Side-chain changes in a minibinder against a MarR-type protein

The target was an HTH marR-type domain-containing protein from Bacillota, with the sequence: MSLKNLSFKQAGEVVQSFATINKEIIKFTHQNASSLGLTVQQMGILNTIYAIPNITLKEISERLSVPKSTVSVNVDELVNLEFIERKQSDEDRREIKLKVTNQGQEASKKSIENSTSYKAMELALQQLQEDDVQTLLRIHKDLLISLQQFR

The starting minibinder was: SNGSPMQIRKQYNQVNLTPKDLERALKHEIETVREAGDLDQINELYDSAAALLQDIEESIAKHPPGSPEAKELKASAAVVRDALAELERVAAQ

Here is the predicted structure of the unmutated complex.
Amino acid sequence: MSLKNLSFKQAGEVVQSFATINKEIIKFTHQNASSLGLTVQQMGILNTIYAIPNITLKEISERLSVPKSTVSVNVDELVNLEFIERKQSDEDRREIKLKVTNQGQEASKKSIENSTSYKAMELALQQLQEDDVQTLLRIHKDLLISLQQFR
Amino acid sequence: SNGSPMQIRKQYNQVNLTPKDLERALKHEIETVREAGDLDQINELYDSAAALLQDIEESIAKHPPGSPEAKELKASAAVVRDALAELERVAAQ
Repeated sequence: MSLKNLSFKQAGEVVQSFATINKEIIKFTHQNASSLGLTVQQMGILNTIYAIPNITLKEISERLSVPKSTVSVNVDELVNLEFIERKQSDEDRREIKLKVTNQGQEASKKSIENSTSYKAMELALQQLQEDDVQTLLRIHKDLLISLQQFR
Repeated sequence: SNGSPMQIRKQYNQVNLTPKDLERALKHEIETVREAGDLDQINELYDSAAALLQDIEESIAKHPPGSPEAKELKASAAVVRDALAELERVAAQ
């Protein structure tokens, strides 16, 4: 049977299912950030600075799709926490390069090791067969491709 | 700077490093271990990069050949292969 005749009601049920699961996953991300004394956005910025040496405010803004002013406010707080340092770019003197401190490295490492959403998902997947997990991933990929085409 | 070599593998997945980001990170890690001159650190980075390459190659196999995803993963694999070759040269010093 073809799925071409799926109703608008079924489409709504699928959208709501994604939203509900994503909401649960995000709760773990908030818990992880809170344990480090950070917002989710600050944790993401810290992890990006640690992963990409000498990244600038502009590059963070572009990569995370977050306004540069918002990045700057969060970077100020990360500097106040002594997790990152600023230095001026040699290539463009108007840009500030960012570097993690030893404390920032430890916080970022702990954030990555405390990936509670991944651990929670691992436990949840134990209720599924291997074939179901692979089918789920394929369906998610197919839907993503289709949705991107309608933009 | 980046921490232990195991961290680059985890960062790749969790920060969604592009091939350019990955190259930037790996070049920095290689220079760090070169300056330290510590063969254990060089080998640790090599092992982590080799494990990352295996992860990337397994992921390539899960995508249609020629897809945008496969092309990006192949670009990342090329970056890691170049890093492994450079680490072999550093270790031979």

All structures and binding effects described here were predicted, and none was measured.

Changing N to I at position 2 left predicted binding about the same, and the starting design remained the parent. This binder loop residue had only grazed target Y50, and I2 made no lasting contact.

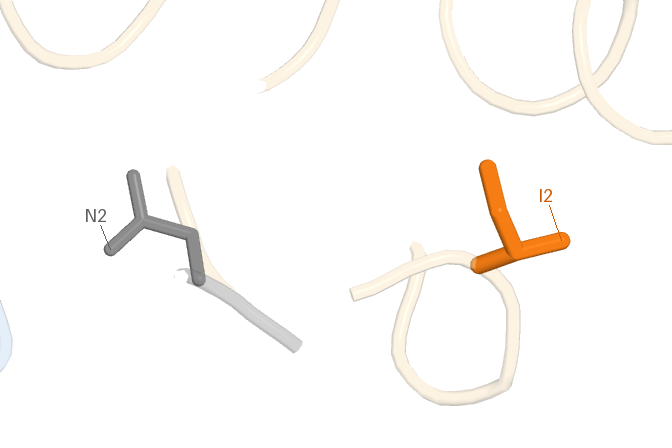
N to I at position 2, with the old binder overlaid on the new pose, the old side chain gray, the new one orange and no target residue (blue in other close-ups) near enough to draw. These views use one predicted model apiece and draw its polar contacts as dashes; some don't hold up in repeat predictions, and the text doesn't count them.

A mutant combining D to E at position 21 with A to S at position 25 came out ahead in the prediction and became the parent. In the binder's second helix, E21 kept the contact with target I52 and the salt bridge to target R63, and also packed against R63. A25 had only brushed target A51 and P53, whereas S25 hydrogen-bonded to the A51 backbone. Either change could have supplied the gain, which came although binder Q7 lost contact with target K109.

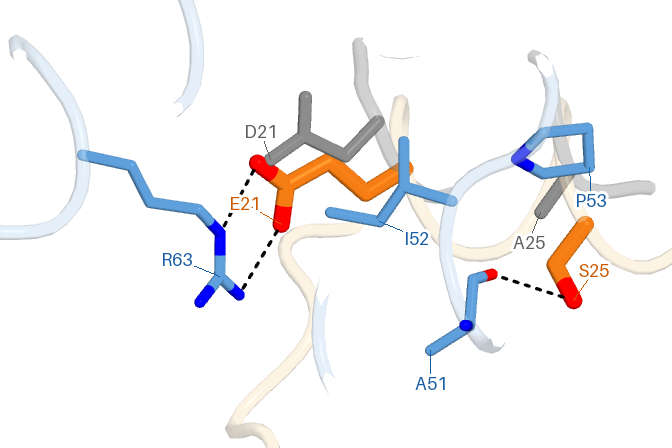
D to E at position 21 and A to S at position 25, with target A51, I52, P53 and R63.

Changing E to Y at position 21 gave a predicted loss. The ring lay against target I52, E59 and R63 but could not form the salt bridge to R63, suggesting that packing did not make up for the missing charge. Binder E69 also lost its salt bridge to target K141.

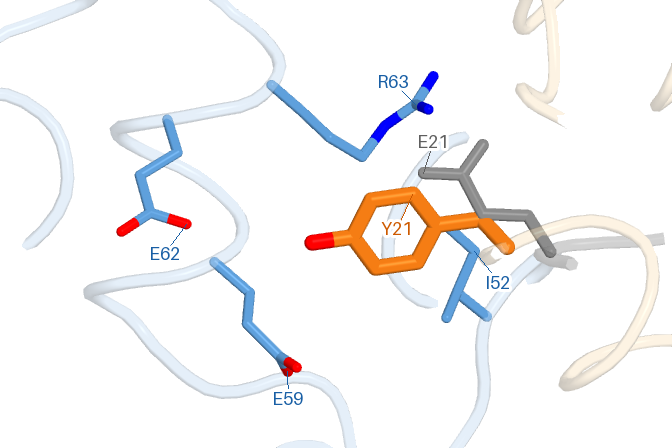
E to Y at position 21, with target I52, E59, E62 and R63.

G to Y at position 3 was neutral in the prediction and was not kept. Neither residue made steady contact with the target from this loop.

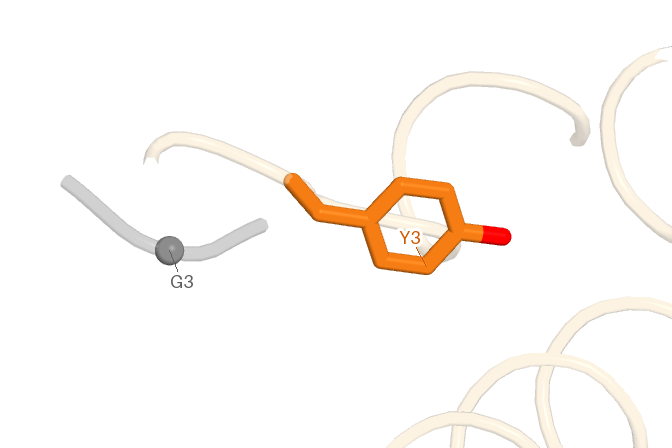
G to Y at position 3, with the old binder overlaid on the new pose and no target residue nearby.

Together, L to Y at position 17 and R to W at position 24 were predicted to impair binding severely. In the parent, both binder residues rested on target I52, and R24 also hydrogen-bonded to the backbone of target P53 and N54 and paired with target E59. Tryptophan probably could not replace that polar network, but the mutant could not be placed reliably, and the two effects were not separated.

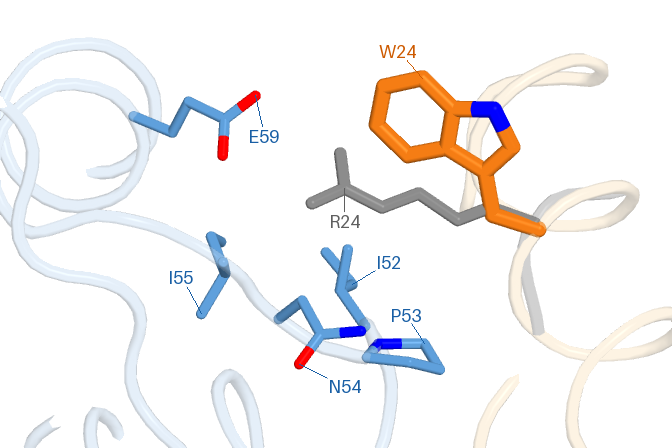
R to W at position 24, overlaid on the parent's pose, with target I52, P53, N54, I55 and E59.

With K to R at position 62, in the third helix, predicted binding held level and the parent was retained. A salt bridge to target E130 gave way to a faint contact with target Q134, so that bridge appeared to contribute little.

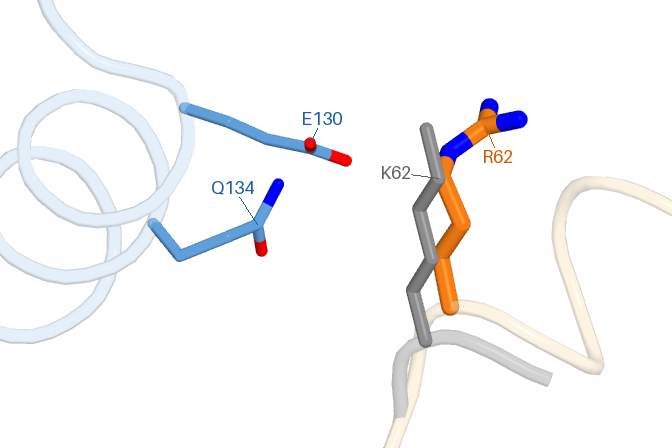
K to R at position 62, with target E130 and Q134.

Changing L to E at position 17 caused a large predicted loss. From the loop between the first two helices, L17 had packed against target I52. No dependable pose emerged for the mutant, plausibly because a carboxylate suited this hydrophobic spot poorly.

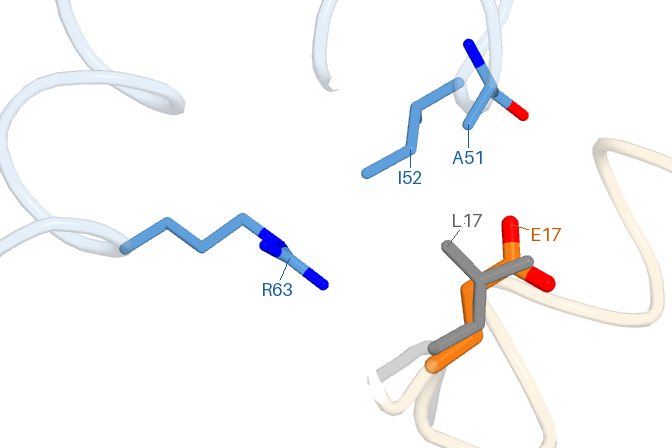
L to E at position 17, overlaid on the parent's pose, with target A51, I52 and R63.

E to H at position 69, in the fourth helix, made no clear difference to predicted binding and was set aside. The salt bridge to target K141 became a packing contact, and binder P68 met target I145. The bridge may have been dispensable, or the new packing may have offset its loss.

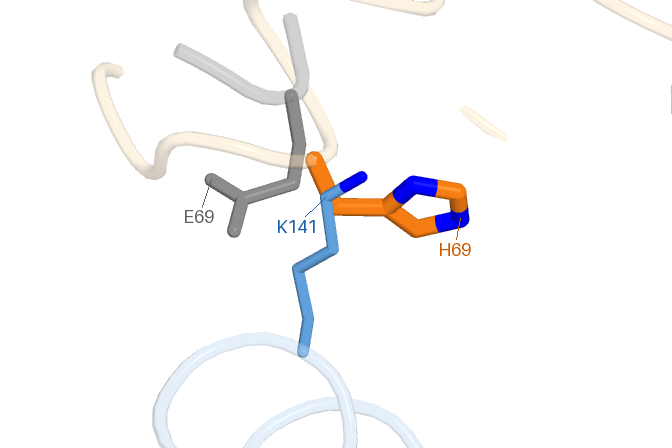
E to H at position 69, with target K141.

The mutant carrying S to N at position 4 and E to F at position 21 came out far behind in the prediction, with no reliable binding mode. Binder S4 had scarcely reached target E113, whereas E21 had paired with target R63. Removal of that charge seemed the likelier cause, although neither change was tested alone.

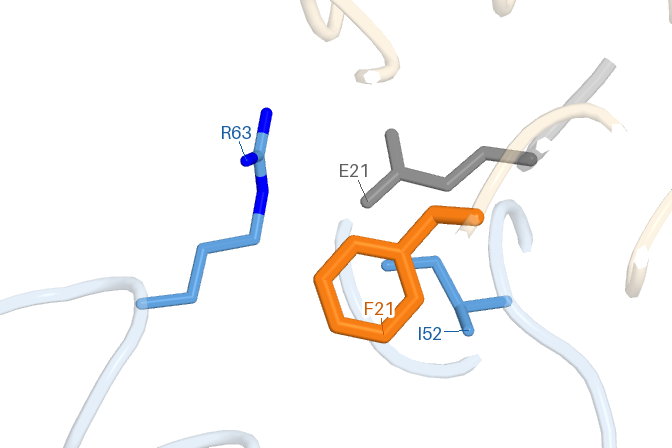
E to F at position 21, with target I52 and R63.

On its own, E to I at position 21 was predicted to impair binding greatly, and the pose became uncertain. Like tyrosine and phenylalanine, isoleucine offered target R63 no countercharge, which supported a preference for an acid here even beside the hydrophobic target I52.

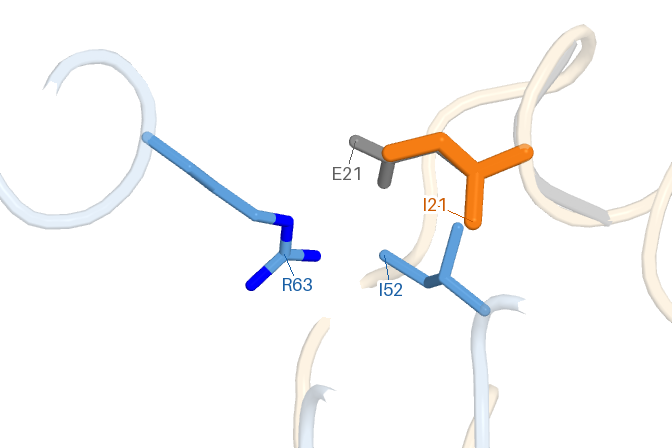
E to I at position 21, overlaid on the parent's pose, with target I52 and R63.

Changing Q to N at position 7 brought a predicted gain and was carried forward. In the parent, Q7 had lain against target Y50, while the shorter N7 had no steady contact. Binder M6 and Q11 now packed against Y50, with Q11 leaving target A51, and binder S4 gained a backbone hydrogen bond with target K109. The benefit may therefore have been indirect, arising as the neighboring residues resettled.

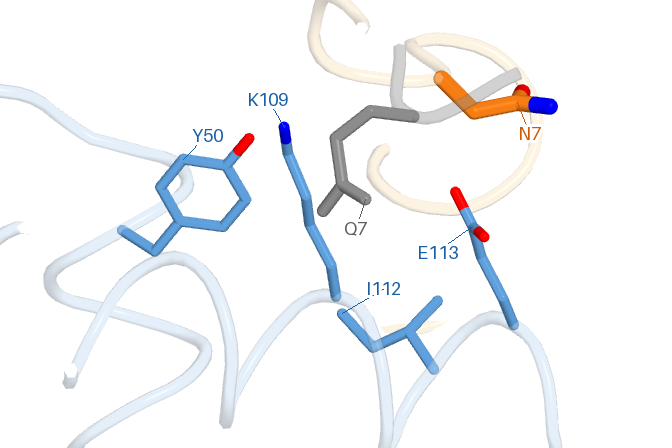
Q to N at position 7, with target Y50, K109, I112 and E113.

Pairing V to N at position 15 with S to A at position 25 put the mutant behind in the prediction. In the first helix, N15 preserved valine's contact with target A51 and its backbone hydrogen bond with target R63, but A25 could not hydrogen-bond to A51. Binder N16 lost its bond with R63 and binder R24 its packing against target P53, while binder Q14 gained a backbone bond with target Y118. The result fitted a useful role for the serine hydroxyl without isolating it.

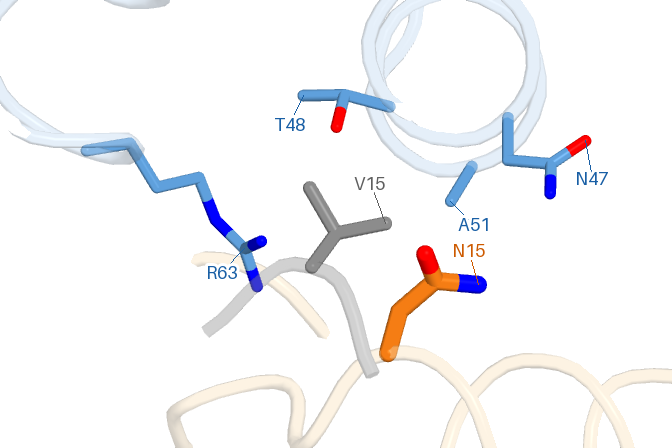
V to N at position 15, with target N47, T48, A51 and R63.

S to D at position 4 with V to M at position 15 roughly matched the parent in the prediction, and neither was kept. D4 retained the backbone bond with target K109, and M15 added target N47 and T48 to valine's contacts. Binder Q14, N16 and R24 gained and lost the same contacts as in the preceding mutant, so those shifts alone were unlikely to explain that mutant's loss.

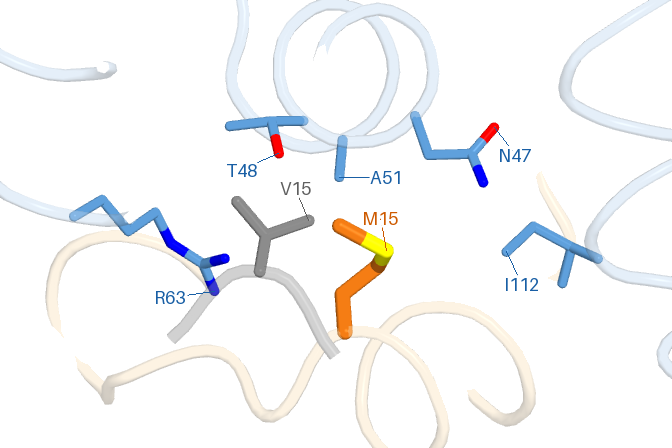
V to M at position 15, with target N47, T48, A51, R63 and I112.

Changing S to D at position 25 produced a large predicted loss and left no trustworthy pose. Serine had probably donated its hydrogen bond to the backbone carbonyl of target A51. A charged aspartate could not do so and might have been repelled by that oxygen.

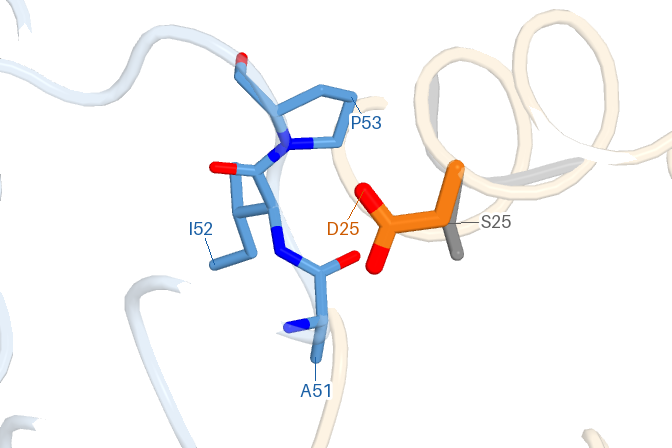
S to D at position 25, overlaid on the parent's pose, with target A51, I52 and P53.

Q to W at position 11, in the first helix, left predicted binding essentially unchanged and was not adopted. Glutamine had contacted target Y50, whereas tryptophan spread across target Y50, A51, S108, K109 and I112 and hydrogen-bonded to S108. Binder K62 also gained contact with target Q134. The contacts did not explain why this broader footprint brought no benefit.

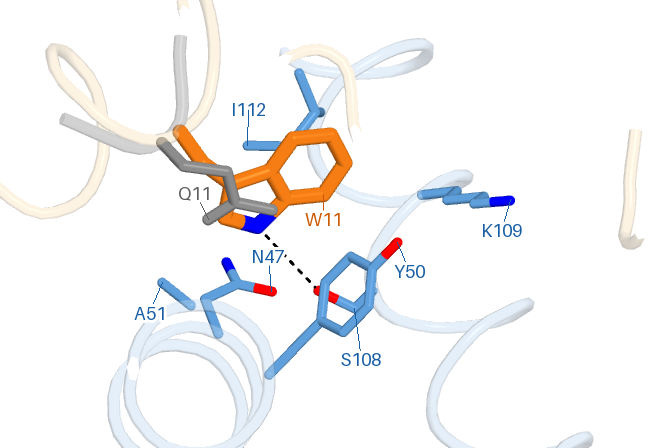
Q to W at position 11, with target N47, Y50, A51, S108, K109 and I112.

With K to V at position 10 and N to W at position 16, the mutant fell far behind in the prediction and could not be positioned with confidence. Binder K10 had lain along target I112 and E113, and binder N16 had made a backbone hydrogen bond with target R63. Valine may have lacked the reach, or tryptophan may have distorted the loop.

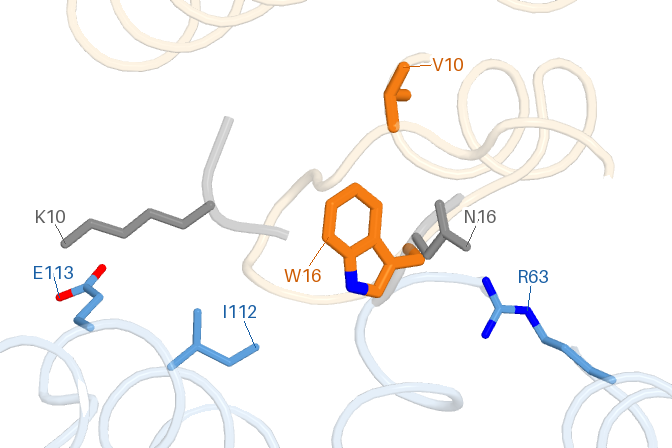
K to V at position 10 and N to W at position 16, overlaid on the parent's pose, with target R63, I112 and E113.

Changing Q to V at position 11 was predicted to improve binding and was kept. The side chain's contact moved from target Y50 to target A51. Given the neutral result for tryptophan, a compact hydrophobic fit seemed to matter more here than the area covered.

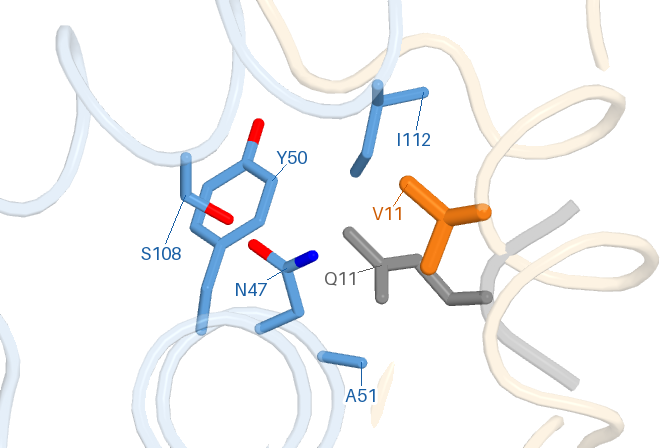
Q to V at position 11, with target N47, Y50, A51, S108 and I112.

This mutant was the best design overall and came out far ahead of the start in the prediction, with a confidently modelled interface. It carried Q to N at position 7, Q to V at position 11, D to E at position 21 and A to S at position 25.

Its sequence was: SNGSPMNIRKVYNQVNLTPKELERSLKHEIETVREAGDLDQINELYDSAAALLQDIEESIAKHPPGSPEAKELKASAAVVRDALAELERVAAQ

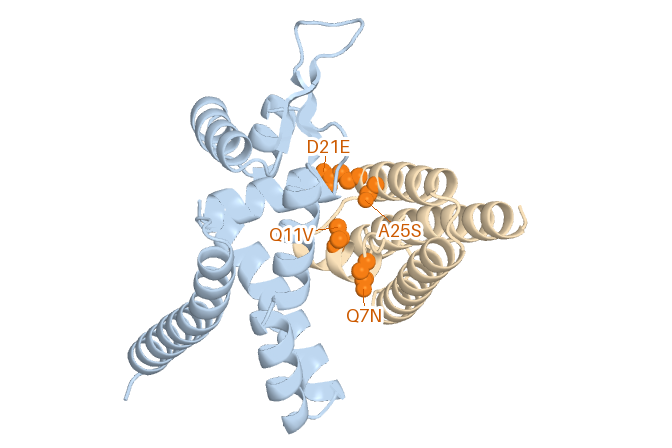
The final complex, with the target pale blue, the binder pale orange and side chains that differ from the start as orange spheres.

Overall, the predictions favored a binder that covered target A51 and I52 with aliphatic side chains and met the surrounding charges and backbone with matching polar groups. On the binder, this meant valine at 11, valine or methionine at 15, leucine at 17, glutamate at 21 to pair with target R63, and probably a small hydrogen-bond donor such as serine at 25. Asparagine was preferred to glutamine at 7. The best design also retained R24 against target E59 and the P53 and N54 backbone, K10 and Q14 against target I112, N16 beside target R63 and H28 against target P53, although none of these was varied alone. The predictions disfavored an acid at 17 or 25, an aromatic or hydrophobic residue at 21, and the paired changes that put tryptophan at 16 or 24. Extra bulk at 11 or 15 and the peripheral changes at 2, 3, 62 and 69 offered no predicted gain.